The target is PotA, the bacterial spermidine/putrescine import ATP-binding protein.

Target sequence: MAADDSFISIKRVSKHFGAVRAVDDISFDIRRGEFFSLLGPSGCGKTTLLRMLAGFEVPTSGEIFIDGQPMAVVPPHLRPTNMVFQNYAIFPHLNVRQNIAYGLRKKNLTKQQIDQRVEEALGMIKLPGYGGRRADQLSGGQRQRIALARALVCQPKVLLLDEPLGALDKKLREEMQLELRQLQRSVGITFVFVTHDQEEALTMSDRIAVMARGKVLQIDGSSRLYEHPNCREVADFIGNMNFIDGTVAGTEGGNAVIDAGPLGKLRVPVGQARISNGPATLAIRPEKLRIEAARPNGGTNAIAGRLNAQAYLGDRSHFYVEVPGLQRRLAVAAQNVARNSESGDGQARDVWVSWPVESGVLLPAD

Starting minibinder: MTFAERILELLKNKEYKKIFEEARDRGMNQQDVYDLVSSLPDKAPDEELFDLFMLLMFIVNFGAGDLDNYYWYFRR

The predicted pose of the binder on its target:
Amino acid sequence: MAADDSFISIKRVSKHFGAVRAVDDISFDIRRGEFFSLLGPSGCGKTTLLRMLAGFEVPTSGEIFIDGQPMAVVPPHLRPTNMVFQNYAIFPHLNVRQNIAYGLRKKNLTKQQIDQRVEEALGMIKLPGYGGRRADQLSGGQRQRIALARALVCQPKVLLLDEPLGALDKKLREEMQLELRQLQRSVGITFVFVTHDQEEALTMSDRIAVMARGKVLQIDGSSRLYEHPNCREVADFIGNMNFIDGTVAGTEGGNAVIDAGPLGKLRVPVGQARISNGPATLAIRPEKLRIEAARPNGGTNAIAGRLNAQAYLGDRSHFYVEVPGLQRRLAVAAQNVARNSESGDGQARDVWVSWPVESGVLLPAD
Amino acid sequence: MTFAERILELLKNKEYKKIFEEARDRGMNQQDVYDLVSSLPDKAPDEELFDLFMLLMFIVNFGAGDLDNYYWYFRR
């Protein structure tokens, strides 16, 4: 097969609803046993694409293969997939064991085989011994874990998850992110996870497809996606980013030299952008910047500005530096490691903002 | 006849498309599905109520496409 290592192949898939191109000529593969996320804002096409994988929407054009088999005429109930939705609930009349066993209702299994598989599924979701509990004895997170166990107990080849953490409070969501990652590793099947929350995607995924306007903008692992966005739209969507527009005036030893006008000349690795001249954007994350009272010695990028706002966020603070020639203030993030690490006198002051050359990202001009 | 009794009658007659249409027309959400199913214990076998619960929960969360696909998906 041409994509021999590919478990799910999406080949030039489009989906139109009238004039709306909900998914627009998308091609990519998902590997067996991969935790793969579709990340993007509402209306980007991620849910439509998930529905086409499940068989509830038919592509307008293109083809989807799962485990080497074309899906074009395979109805949802014959596909080797199972779906999990946020707030997917526990049937209130039956206990946990009976709820999980529902996933095996059409299998030709003995009672002993069913009981064994249910207990194994309970172990996978870290709720051993919960089989006798009723729905009213469960937290919201426990209910969601049990719904996951019900979806997994029949051993699908693919688990499709449509924003499964969306209803959870922040603390529980963070716990479930780690557990869902661990669960996928333990089960070893392919997960396709749809979310609009970048933290969920970055924390759990082997690879992430960032989607917008029915297209895939970038597919990478979490670290590469965060550190090496390929365009301004991805950079702006993932975390916080400062953008400095300029003109590349040349390259030197793997670095571009950007003429940023009033900000001066700045250096940035050429990276994946491969821009050697012309308009470009230097992107730099707030946590990569430092604020200093005096101009630092050479060897870094440095620009002068006026620190005139800050926000205390608990574990970190954001500082905002007004820079002549820049429409938006630079955001600088620092962790609040010591209890008195905040400087809160409130008065604006002249500062220098600096960063290591390697911390910047060169992007195409908009 | 109450809404619950009507849904139970449709379930006994295996009129799943009508159940979905009435749930959609009524604008049911997930809590409405819980409330409906909780009002029906002892009025139908638990297996039928579980199938109804799963079908309705899927429909209120996913709400598009061919009704036969939802029905067959949950009966596999």

All structures and changes in binding described here were predicted by computation, and none was checked by experiment.

## Round 1

L49W/D51M/F58I/N69H gave a large predicted loss against the starting design, the first reference. Binder L49 had packed on target F91, F58 on F56, M83 and F85, and N69 on F56 and P76, while D51 hydrogen-bonded to Y102. Methionine could not replace that bond, and tryptophan may have crowded F91, but the variant had no reliable modelled placement to inspect.

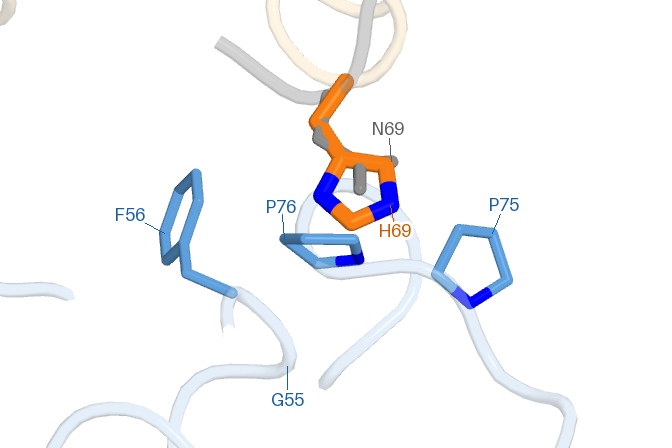
N69H overlaid on the earlier pose near target F56, P75 and P76, with the old side chain gray, the new one orange and target residues blue. Throughout, dashed lines are the polar contacts of just the one model drawn; the text goes by what most predictions agree on, which may be fewer bonds.

## Round 2

P41R/F62L/N69E brought a predicted gain and became the reference. Binder R41 still touched target H93. The smaller L62 preserved phenylalanine's packing on R51, F56, M83 and F85 and its backbone hydrogen bond to R51, suggesting that an aromatic ring was unnecessary there. E69 kept P76 but left F56. Elsewhere, binder V37 lost its backbone bond to H93 and F58 lost contact with M83, so the contacts did not explain the gain.

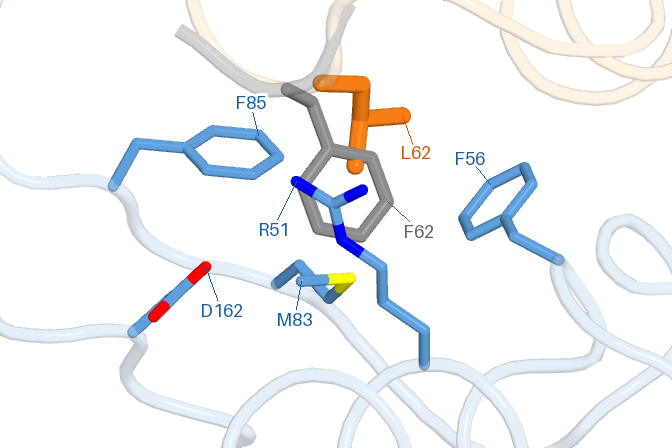
F62L beside target R51, F56, M83 and F85.

## Round 3

With F50E/L62G/R76Q came a large predicted loss. Binder F50 had lain against target F91, L94, N99 and Y102, a largely hydrophobic patch probably ill suited to a charge. Glycine removed the packing side chain at 62, and glutamine shortened R76, which had hydrogen-bonded to N82 and the T81 backbone.

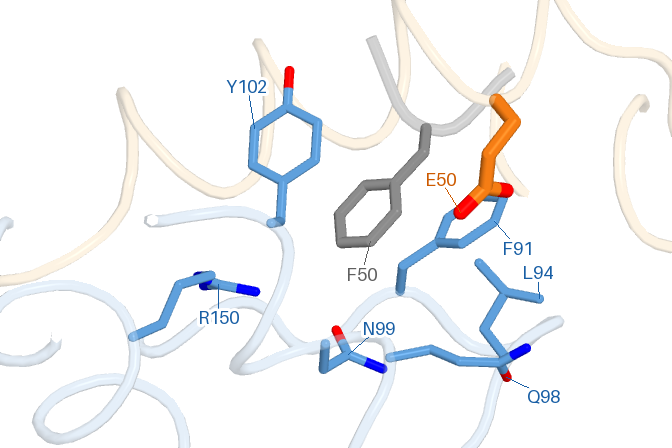
F50E overlaid on the earlier pose among target F91, L94, N99 and Y102.

## Round 4

F50D/N61D/W72Q produced a large predicted loss. Binder N61 had rested on target F85, and W72 on H77. The new contacts were uncertain, but aspartates at 50 and 61 may have been costly because they brought charges toward aromatic surfaces.

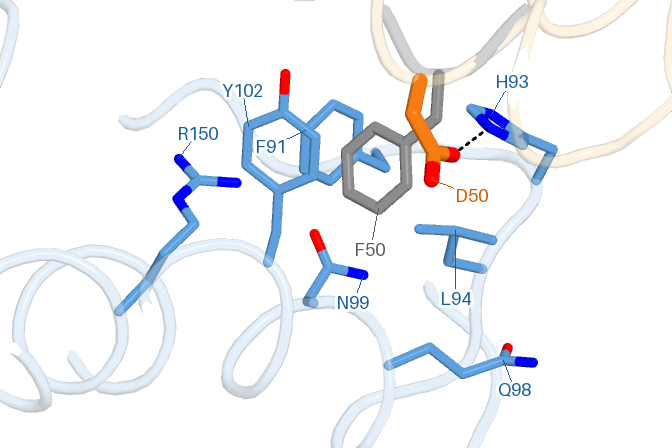
F50D near target F91, L94, N99 and Y102.

## Round 5

The predicted loss for L49H/F58Y/N61A/Y70M was large. Binder L49 had touched target F91, while F58, N61 and Y70 together covered F56 and F85. Adding polar groups at 49 and 58, trimming 61 and removing the ring at 70 could each have disturbed this packing.

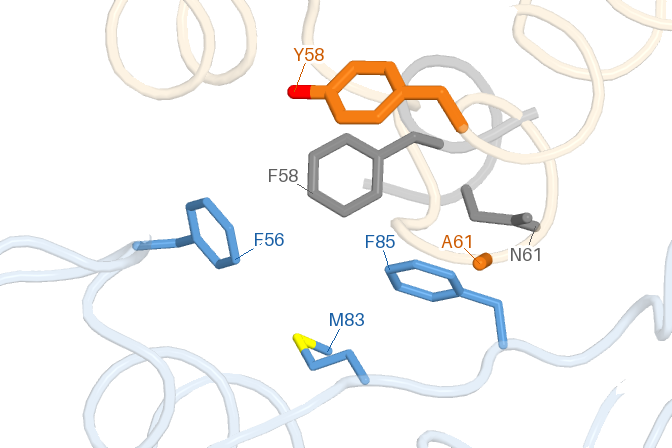
N61A and F58Y overlaid on the earlier pose beside target F56, M83 and F85.

## Round 6

Q30N/F50K/D51T led to a large predicted loss. Binder Q30, which had touched target N87, was shortened, and F50 took on a positive charge. In this reference, D51 both hydrogen-bonded to Y102 and formed a salt bridge with R105, which neutral threonine could not reproduce.

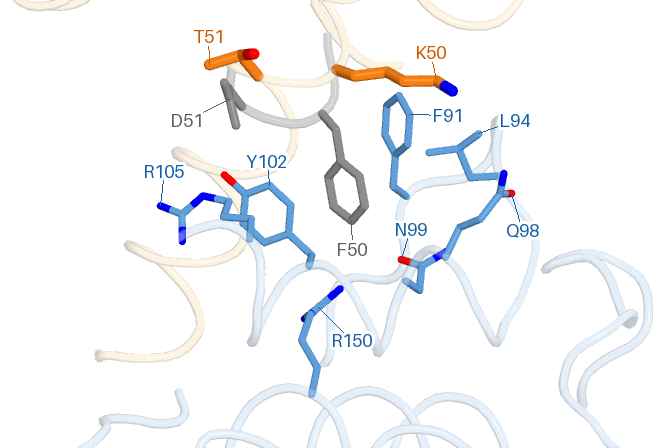
F50K and D51T overlaid on the earlier pose near target F91, Y102 and R105.

## Round 7

For Q30R/R41Y/W72F, the outcome was a large predicted loss. The original binder residues had packed on target N87, H93 and H77, respectively. The variant could not be placed with confidence, and those modest contacts offered no clear reason for so large an effect.

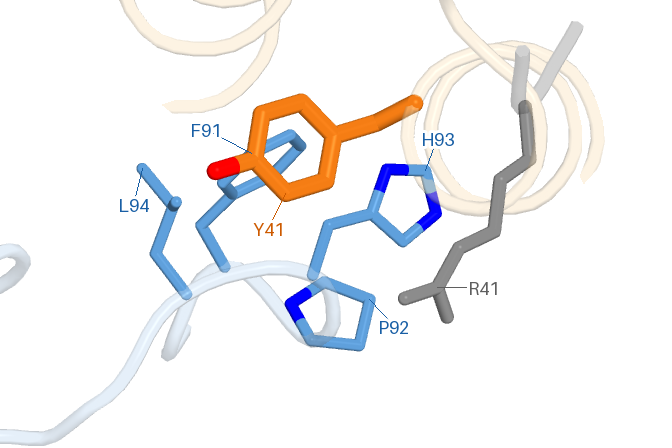
R41Y overlaid on the earlier pose beside target P92, H93 and L94.

## Round 8

Q30A/F50I/W72H/Y73F resulted in a large predicted loss. Binder Y73 had packed on target F56, P76 and H77 and hydrogen-bonded to N82 and the M83 backbone, so its hydroxyl was probably useful. Isoleucine kept position 50 hydrophobic but lacked the broad, flat ring. Side chains facing N87 and H77 also shrank, leaving the cause unresolved.

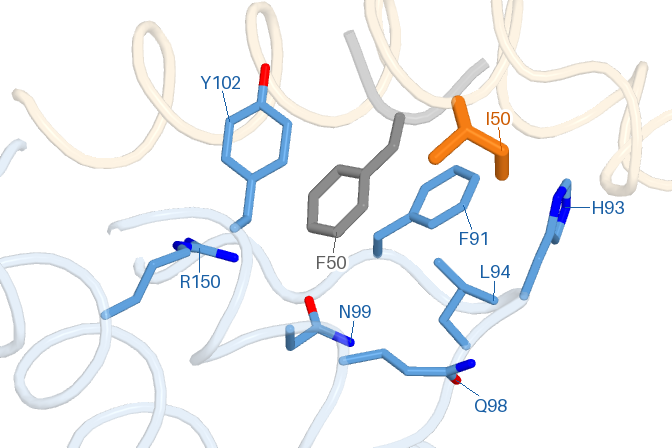
F50I overlaid on the earlier pose among target F91, L94, N99 and Y102.

## Round 9

Q30H/F50L/M57L/R75Y showed a large predicted loss. Binder H30 and L57 retained contact with target N87 and A89. L50 reached F91, L94 and Y102 but no longer N99. Y75 removed a like-charge pairing with K106 without making a steady contact of its own.

Elsewhere, binder N61 gained a backbone hydrogen bond to R51, but Y34 left A89, F53 left P92, and Y73 lost its bond to the M83 backbone. This thinner interface may have outweighed any relief of repulsion.

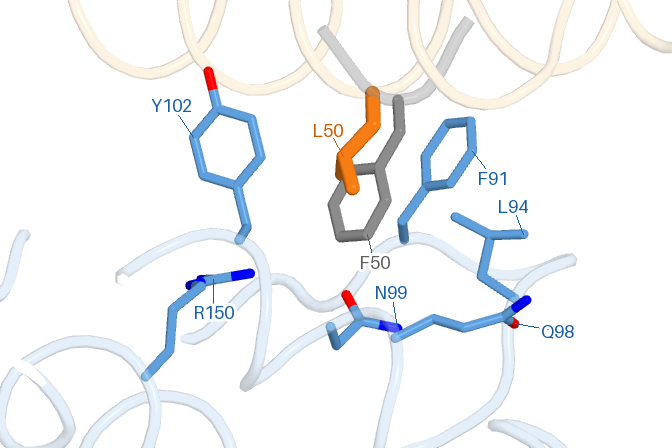
F50L beside target F91, L94, N99 and Y102.

## Round 10

D51M/N61L/W72N registered a large predicted loss. Methionine gave up binder D51's polar links to target Y102 and R105, a plausible cost. Leucine replaced the amide beside F85, and asparagine offered H77 less surface than tryptophan had, though their separate effects were unknown.

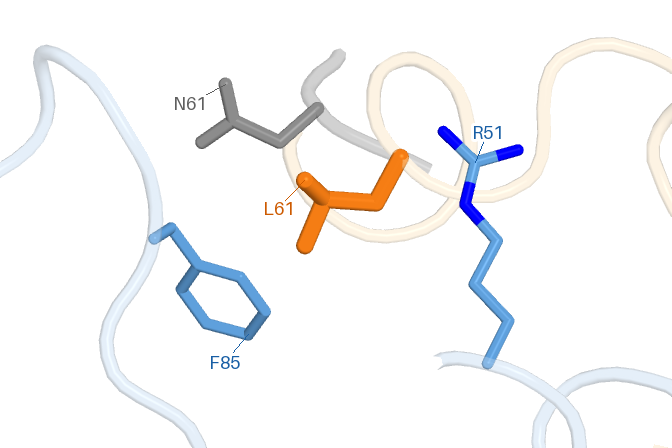
N61L near target R51 and F85.

## Round 11

E21Q/M57Q/F58L/W72K yielded a predicted gain and became the reference, retaining the round 2 mutations. Binder position 21 had no steady target contact before or after. Q57 still packed on target A89, and K72 on H77. L58 kept F85 but released F56, and Y34 lost contact with A89.

The unchanged binder N61 gained a hydrogen bond to N87 and a backbone bond to R51. The N87 bond may have helped, whereas the R51 bond had also appeared in round 9 and was evidently insufficient alone. No single mutation could be credited.

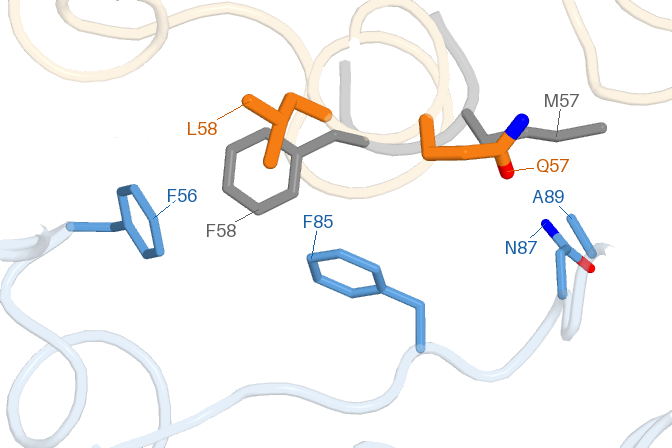
M57Q and F58L beside target F56, F85, N87 and A89.

## Round 12

V37Y/L62H/F74E incurred a large predicted loss. Binder V37 had packed on target F91, where tyrosine may have been too bulky. L62 had lain against R51, F56 and F85, a site that seemed to prefer leucine or phenylalanine to polar histidine. F74 had bonded to R105 through its backbone, leaving its side chain's role unclear.

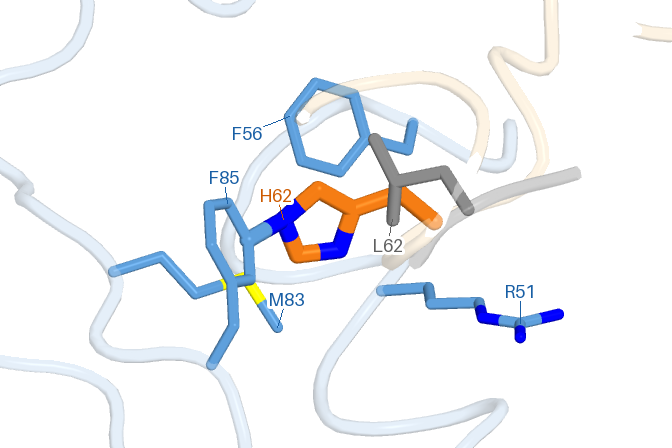
L62H among target R51, F56, M83 and F85.

## Round 13

A large predicted loss followed F53L/Q57M/L58Y/E69D. Binder F53 had spanned target A89, I90, F91 and P92, which leucine might cover less fully. Tyrosine at 58, beside F85, again accompanied a loss, as in round 5. Q57M restored the starting residue opposite A89, and E69 had only grazed P75, P76 and H77.

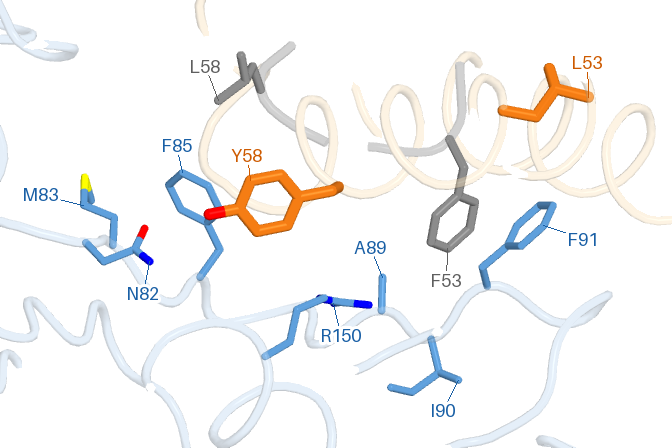
L58Y and F53L overlaid on the earlier pose near target F85, A89, I90 and F91.

## Round 14

R41I/D51H/F53T/F74W gave a large predicted loss. Small, polar threonine probably could not replace binder F53's ring along target residues 89–92, and histidine may have disrupted D51's hydrogen bond to Y102. Positions 41 and 74, which had contacted H93 and R105, might also have contributed.

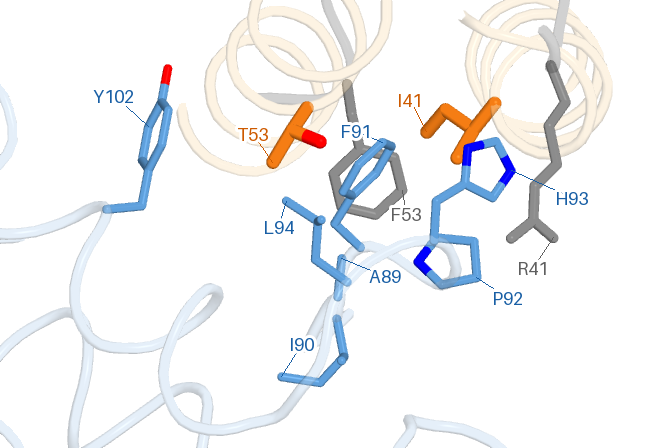
F53T and R41I overlaid on the earlier pose near target A89, F91, P92 and H93.

## What the predictions favor

The best design came from round 11. It carried E21Q/P41R/M57Q/F58L/F62L/N69E/W72K, a predicted gain over the start, and had a confidently modelled interface.

Final minibinder: MTFAERILELLKNKEYKKIFQEARDRGMNQQDVYDLVSSLRDKAPDEELFDLFMLLQLIVNLGAGDLDEYYKYFRR

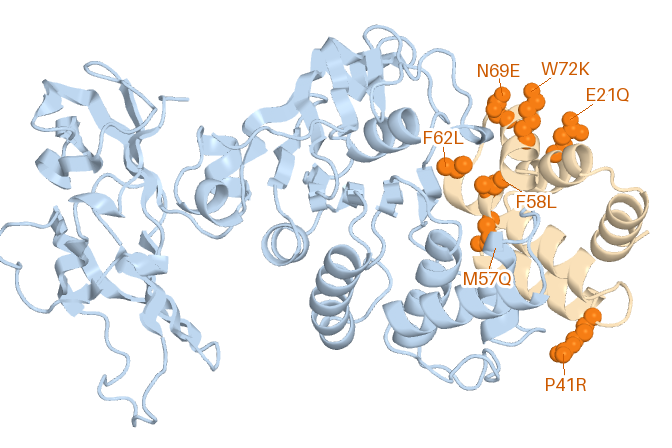
The final complex, with the target pale blue, the binder pale orange and side chains that differ from the start as orange spheres.

Because mutations always came in groups, preferences at single positions remain inferences. The predictions favor a hydrophobic core on binder helix 4: F50 against target F91, L94, N99 and Y102, and F53 along the 89–92 loop, with compact V37 and L49 also meeting F91. Leucine sufficed at 58, against F85, and at 62, against R51, F56 and F85.

Around this core, they favor hydrogen-bonding side chains: binder D51 for target Y102, N61 for N87, and Y73 and R76 for N82, with Y73 also packing on F56, P76 and H77. They argue against charged or smaller residues at 50, shrinking F53, enlarging 37 or 49, tyrosine at 58, glycine or histidine at 62, and replacing those polar partners.